# Shaping a minibinder against leucine carboxyl methyltransferase 1

The target, leucine carboxyl methyltransferase 1 from Saprolegniaceae: MESSLENDTSVQETASDAAACKLSAVRLGYWEDPFASMFAKPNRKMPIINRGYYARARSIELLIHRFFATPVATPSGGGNQPHTRQVIVLGAGQDSMFFRLKTQHPDLLATTMYVELDFPAVTRSKVRLCRRHKVLADALGPVETNETELKAQGYALLACDLRDLKTVQSKLATARINPQLPTLILSECVLCYMNAEDSLPLLSWIGASFADAAVVVYEQIRPHDAFGQTMVENIHMRGCDLKSIFSCVATILCFPPRHCRYPEADDQRRRFLDVGFAHVDCWDMNKVYYEYLDVTERKQKERLELFDEVEEFHMLQGHYCLVVASKQATSSIGDAVRLTANESSGVPPALSST

The starting 90-residue minibinder: RRRRRRRRRRRRIFRILDLLSSDDIDDDTFVELAFELIELFKESGGSSILLSWLASLIKRRSGSLDPDFVESLMSEVAGFSSDFFDIFFI

This is the structural model for those sequences.
């Protein structure tokens, strides 16, 4: 028997690390998430981790909110769809965003299909947490579950290996995903762990099949410089101890010469352009943090902790990127799901008084 | 003042890391600078990310260094924190 128990433990530990970092940042006031404590135990992290997660979580949250704020047309001639927009999260882990949206925007989720995909070990753990915590169970309402999967109104937690495209397609079909509907696709530190031979078919299918889609990706870049080599070595040491044949194959960035096909931001842009996305932005996380996040908010968050490691923060943020791609350059989804650069004063234009 | 000394120490730390990253220094100089960097970390309470960077530099050069120096250097680095590598998962 292959190392299924070792693989399950290792996959759960990797998902748990991200949840613990999010809880640390939330507890310190970097953003609001009343559900974060249900997915992790308190473990205060270093200021550089909390600030890094603020940049990651807030930028993705802004894009999600812009997706939901955009009016979507009712499909003409085909009004039998059970939902009008879709969110697909690739490798969701222990993410709380569905529950945050359900509480804050229940009417929008009434017309949305929100799908999370991950390995069976991760989804099994999340099913258990959703059953254990009354607040999560109440947010879901009536559910249909098995050991590794959960379906509720407007939500599906589905177990699959993203390298198996046929299974991904089959699982999405069980959630009634329709590629003709407006779709947001999210991937946080997932595609970078796949060989290009596995991730390219997935991205090619998304690009060819989804008529009006935005894709948001957060992952590592610049593995070849001195700091980047250290980053890759450390991720490899933590990931390769998992010993699962599926985990080892999924850890694409472990050794730079073999597995780092998209090292730079421009390579990430070209990756998505080549599979049919008409507009693609890619920035390192320093650019996101300083040029795209709201300056007033950012400066408020910078006062939450004493922060000595500015040079280290810049090195680290220079080795992560945010990709924002849209299938159509001029659709309402494609125009809305973007970050807007700050002016030189750092104050974004005021929104309407609503 | 304390702030000015800290900034001077951090400039030296980054200068040493740049030198250790260079292919232009010999093994004796590498070892001397690596131990100096460890002492600077002891004075300032080293950064987890910079300790990880130092550990990687030592590992990459270990094939040409005296094994006793490699063992001593890695032992010093290991003494700083059990949370040594968590920072790379943001």
């Amino acid at each position: 028997m292959e190392s299924s128990l070792e693989n399950d433990t290792s996959v759960q530990e990797t998902a748990s690390d991200a949840a613990a970092c999010k809880l640390s940042a939330v507890r310190l006031g970097y953003w609001e998430d009343p559900f974060a404590s249900m997915f992790a135990k308190p473990n205060r992290k270093m200021p550089i981790i909390n600030r890094g997660y603020y940049a990651r979580a807030r930028s993705i949250e802004l894009l999600i909110h812009r997706f939901f704020a955009t009016p979507v047309a009712t499909p003409s001639g085909g009004g039998n769809q059970p939902h009008t927009r879709q969110v697909i999260v690739l490798g969701a882990g222990q993410d709380s965003m569905f529950f945050r949206l359900k509480t804050q925007h229940p009417d929008l989720l009434a017309t949305t299909m929100y799908v999370e995909l991950d390995f069976p070990a991760v989804t099994r753990s999340k099913v258990r947490l959703c059953r254990r915590h009354k607040v999560l169970a109440d947010a879901l309402g009536p559910v249909e579950t098995n050991e590794t999967e959960l379906k509720a109104q407007g939500y599906a937690l589905l177990a699959c290996d993203l390298r198996d495209l046929k299974t991904v397609q089959s699982k999405l079909a069980t959630a009634r995903i329709n590629p003709q509907l407006p779709t947001l696709i999210l991937s946080e530190c997932v595609l970078c762990y796949m060989n290009a031979e596995d991730s390219l078919p997935l991205l090619s299918w998304i690009g060819a099949s989804f008529a009006d889609a935005a894709v948001v990706v957060y992952e590592q870049i610049r593995p070849h410089d001195a700091f980047g080599q250290t980053m890759v070595e450390n991720i490899h040491m933590r990931g390769c101890d998992l010993k699962s044949i599926f985990s080892c194959v999924a850890t694409i960035l472990c050794f730079p010469p073999r597995h780092c096909r998209y090292p730079e931001a421009d390579d990430q842009r070209r990756r998505f352009l080549d599979v049919g996305f008409a507009h693609v932005d890619c920035w390192d996380m320093n650019k996101v943090y300083y040029e795209y996040l709201d300056v007033t908010e950012r400066k408020q968050k910078e006062r939450l902790e004493l922060f000595d490691e500015v040079e280290e923060f810049h090195m680290l943020q220079g080795h992560y990127c945010l990709v924002v791609a849209s299938k159509q350059a001029t659709s309402s989804i494609g125009d809305a799901v973007r970050l807007t650069a700050n002016e030189s004063s750092g104050v974004p234009p005021a929104l309407s008084s609503t | 003042r304390r702030r000015r000394r800290r900034r001077r120490r951090r400039r030296r730390i980054f200068r040493i890391l740049d030198l250790l990253s260079s292919d232009d220094i010999d093994d004796d100089t590498f070892v001397e600078l690596a131990f100096e960097l460890i002492e600077l970390f002891k004075e300032s309470g080293g950064s987890s990310i910079l300790l990880s960077w130092l550990a990687s530099l030592i590992k990459r050069r270990s094939g040409s260094l005296d094994p006793d120096f490699v063992e001593s250097l890695m032992s010093e680095v290991a003494g700083f924190s059990s949370d040594f590598f968590d920072i790379f998962f943001i």

The site is mostly helical. Binder helix 1 brings R6 and R10 to the target's acidic D308, E311 and E312. Helix 3 lies along target A226, F227, T230 and M315, and the binder's tail reaches target Y218 and Y320. All structures and binding effects here come from computation, with nothing measured.

## Helix 3 and the tail

Swapping L to F at position 50 is predicted to be highly unfavorable for binding. Binder L50, early in helix 3, rests against target E312. The phenylalanine candidate has no reliable pose, so its contacts are unknown, though a rigid ring may be too bulky here.

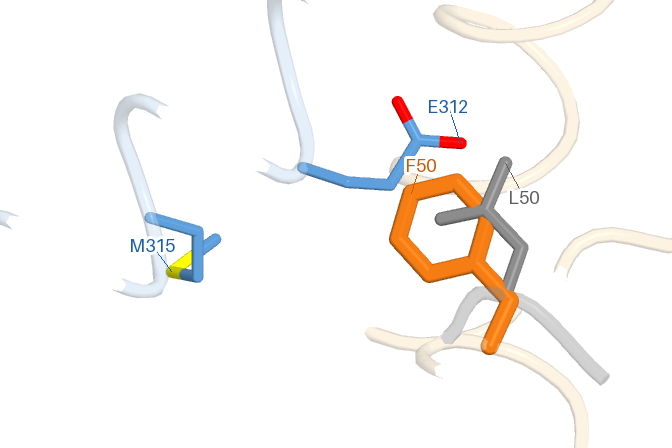
L to F at position 50 near target E312 and M315, with the old side chain gray, the new one orange and target residues blue. These views use one predicted model apiece and draw its polar contacts as dashes; the text goes by what most predictions agree on, which may be fewer bonds.

Were the binder to take on R to L at position 60 and I to S at position 90, the expected result would be a loss of binding. In helix 3, R60 hydrogen-bonds to target Q229 and T230, which a leucine side chain cannot do. The terminal I90 nestles against target I49, Y53, L316 and Y320, a hydrophobic setting that seems poorly suited to serine. This candidate also lacks a dependable pose, and neither swap can be blamed alone.

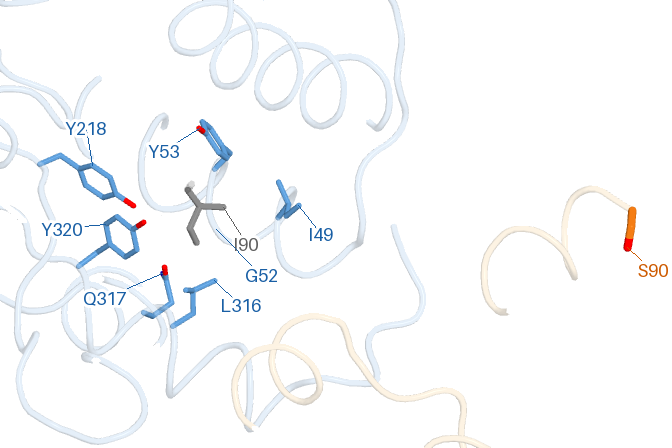
I to S at position 90, overlaid on the earlier pose, among target I49, Y53, L316 and Y320.

Introducing L to K at position 50 sharply decreases predicted affinity. A positive charge beside target E312 sounds attractive, but leucine's contact there is a packing one, and the lysine candidate yields no trustworthy pose. Charge apparently cannot substitute for that fit.

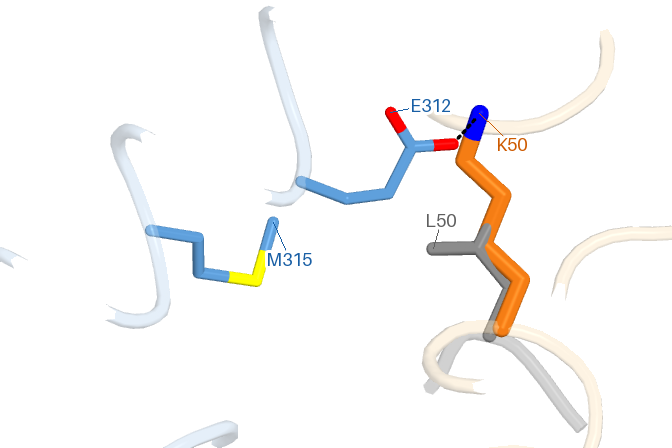
L to K at position 50, beside target E312 and M315.

If I to V at position 49 and S to H at position 52 go ahead, the running best is predicted to be outperformed. Both sit in helix 3. The smaller valine keeps isoleucine's contacts with target F227 and E312 but gives up L316. Serine only grazes target T230 and N234, whereas the longer histidine hydrogen-bonds to N234. Binder I58 and M74 also gain contact with target F246, while S47 trades its hydrogen bond to target E309 for packing. The credit cannot be divided, and both swaps are carried forward.

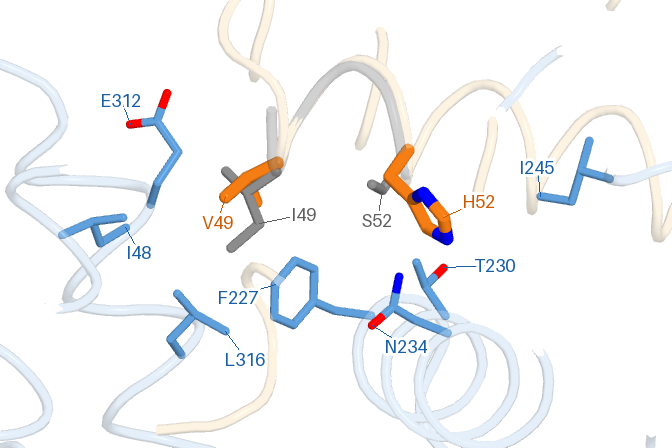
I to V at position 49 and S to H at position 52, with target F227, T230, N234, E312 and L316.

## Around target L242 and F246

With S to T at position 81 installed, the binder is modelled as roughly equivalent. Neither residue makes steady contact with the target from this loop position, which may be why an extra methyl group matters little. Binder I58 loses touch with target F246 at no evident cost. The running best keeps serine.

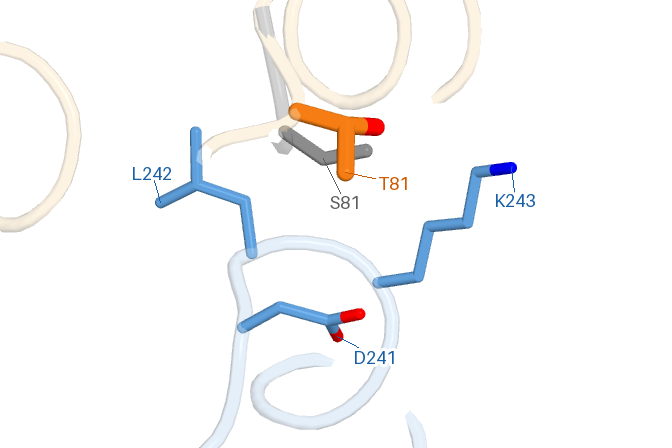
S to T at position 81, near target D241, L242 and K243.

Swapping A to N at position 55 is computed to be unfavorable for binding. This helix 3 alanine sits against target F246, while asparagine finds no lasting contact. Binder I58 and M74 lose F246 too. A larger, polar side chain probably disrupts the hydrophobic cluster around that ring, and alanine stays.

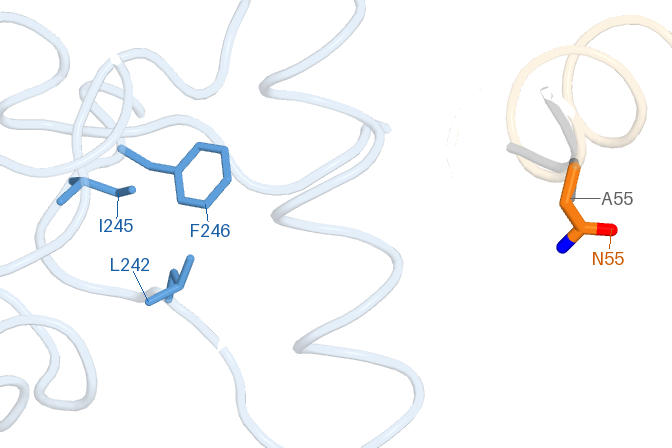
A to N at position 55, facing target L242, I245 and F246.

## From target F227 to the acidic patch

Were the binder to take on L to G at position 50, the predicted result would be a large loss of binding. Without a side chain, the position no longer holds against target E312. Binder R10 and S48 pick up hydrogen bonds elsewhere, but S56 and F88 lose interactions with target T230. Glycine plausibly both leaves a gap and loosens the helix.

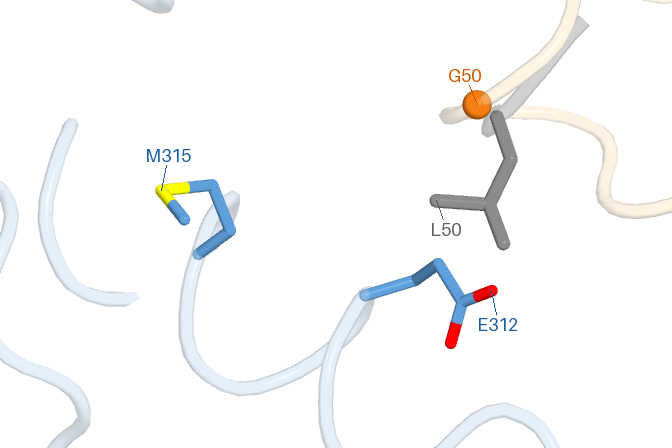
L to G at position 50, beside target E312 and M315.

Introducing W to Y at position 53 greatly increases predicted affinity. In the running best, this helix 3 tryptophan lies against target F227, T230 and M315. Tyrosine keeps these and adds A226, while binder S47 regains its hydrogen bond to target E309. The smaller ring seems to seat better while still spanning the patch, although the modest contact changes hardly explain so large a gain. Tyrosine joins the running best.

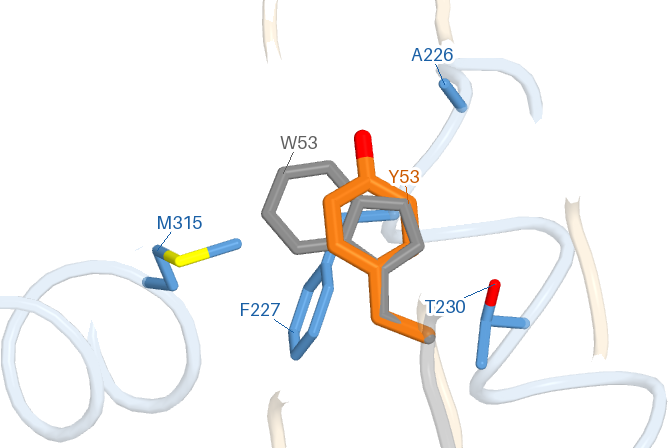
W to Y at position 53, against target A226, F227, T230 and M315.

If F to L at position 14 goes ahead, the running best is expected to remain the better binder. Both side chains touch target E311 from helix 1, but with leucine, binder Y53 loses target M315. The phenyl ring may help support the packing where the two binder helices meet the target.

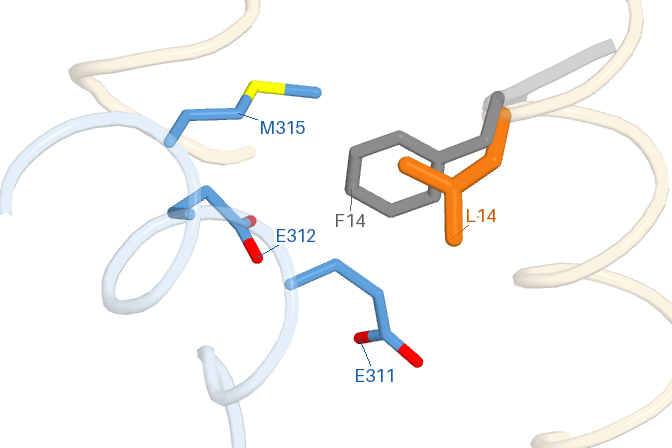
F to L at position 14, near target E311, E312 and M315.

With L to P at position 50 installed, the binder is predicted to be far inferior. Proline still touches target E312, and new contacts appear, including binder F14 with target M315. However, binder R10 loses its salt bridge to target E311, S47 its hydrogen bond to E309, and Y53 its contact with T230. Proline may distort helix 3. Taken together, the swaps here suggest a need for leucine's particular size, nonpolar surface and helical preference.

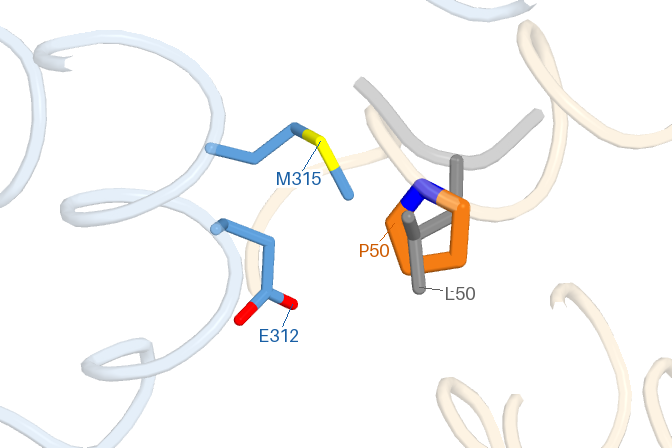
L to P at position 50, beside target E312 and M315.

## Along the target's T230 helix

Swapping Y to I at position 53 is predicted to be unfavorable for binding. Isoleucine keeps target F227 and T230 but misses A226 and M315. Binder R60 also loses its hydrogen bonds to target A226 and T230, and F88 loses target L316. With tryptophan apparently oversized and isoleucine too short, tyrosine looks the best fit of the three.

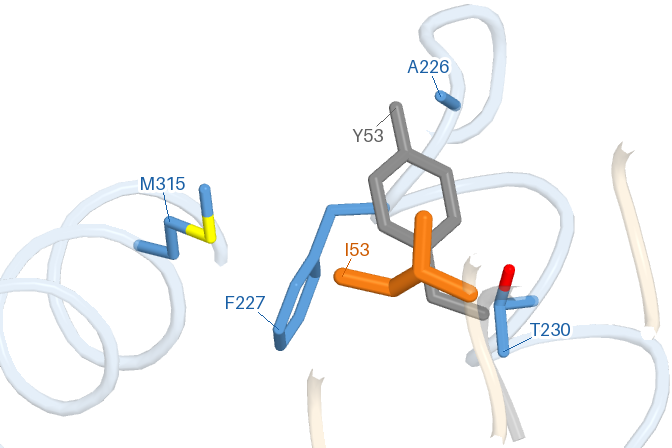
Y to I at position 53, with target A226, F227, T230 and M315.

Were the binder to take on R to N at position 60, the modelled result would be a severe loss of binding. In the running best, arginine hydrogen-bonds to target T230 and the A226 backbone, leans on Q229 and forms a salt bridge with E233. Asparagine manages only a hydrogen bond to Q229, presumably because it lacks the reach and charge for that network. Arginine stays.

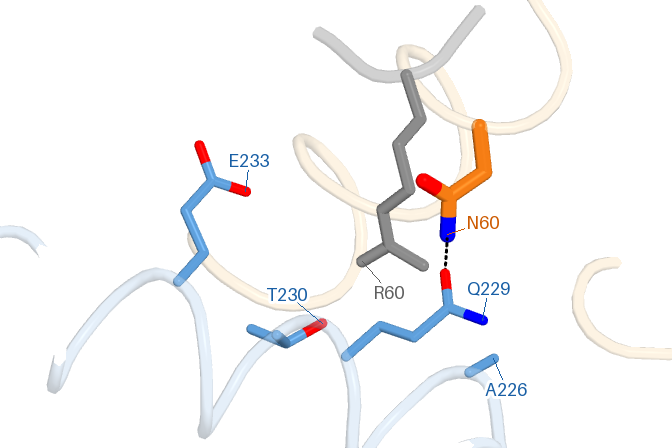
R to N at position 60, near target A226, Q229, T230 and E233.

## Helix 4 and target K243

Introducing A to S at position 78 increases predicted affinity. Alanine has no steady target contact from helix 4, whereas serine rests against target K243, where a small polar group may be welcome. Binder H52 now engages target T230 and N234, and F14 reaches M315. Against that, R60 loses its salt bridge and F88 and F89 lose backbone hydrogen bonds, so the contacts only partly explain the gain. The swap is kept.

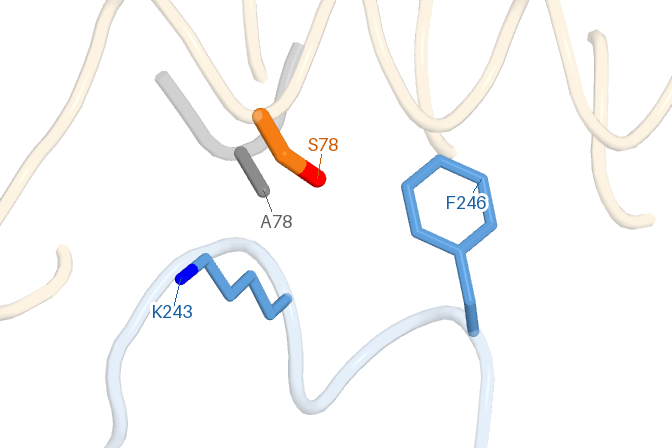
A to S at position 78, near target K243 and F246.

## The whole interface

The best design overall carries V49, H52, Y53 and S78. It is predicted to bind far better than the start, with a confidently modelled interface.

Its sequence: RRRRRRRRRRRRIFRILDLLSSDDIDDDTFVELAFELIELFKESGGSSVLLHYLASLIKRRSGSLDPDFVESLMSEVSGFSSDFFDIFFI

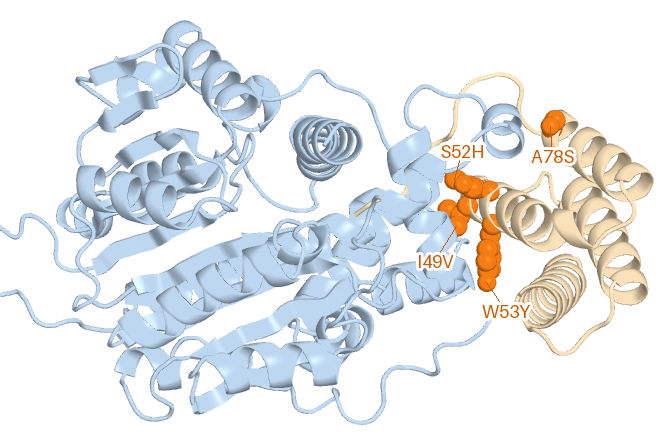
The final complex, with the target pale blue, the binder pale orange and side chains that differ from the start as orange spheres.

The predictions favor a binder anchored by helix 3: leucine at 50 against target E312, tyrosine at 53 across target A226, F227, T230 and M315, small nonpolar alanine at 55 against target F246, and long, hydrogen-bonding arginine at 60 by target Q229 and T230. They also favor phenylalanine at 14, serine at 78 and, as a pair, valine at 49 with histidine at 52. Binder R6 and R10 meet the acidic patch, and F88 and I90 cover hydrophobic surface, though none of these is tested alone.

The swaps predicted to cost most replace binder L50 with something aromatic, charged or helix-breaking, or shorten R60 to asparagine. The predictions also advise against trading the rings at 14 and 53 for aliphatic side chains, or putting asparagine at 55.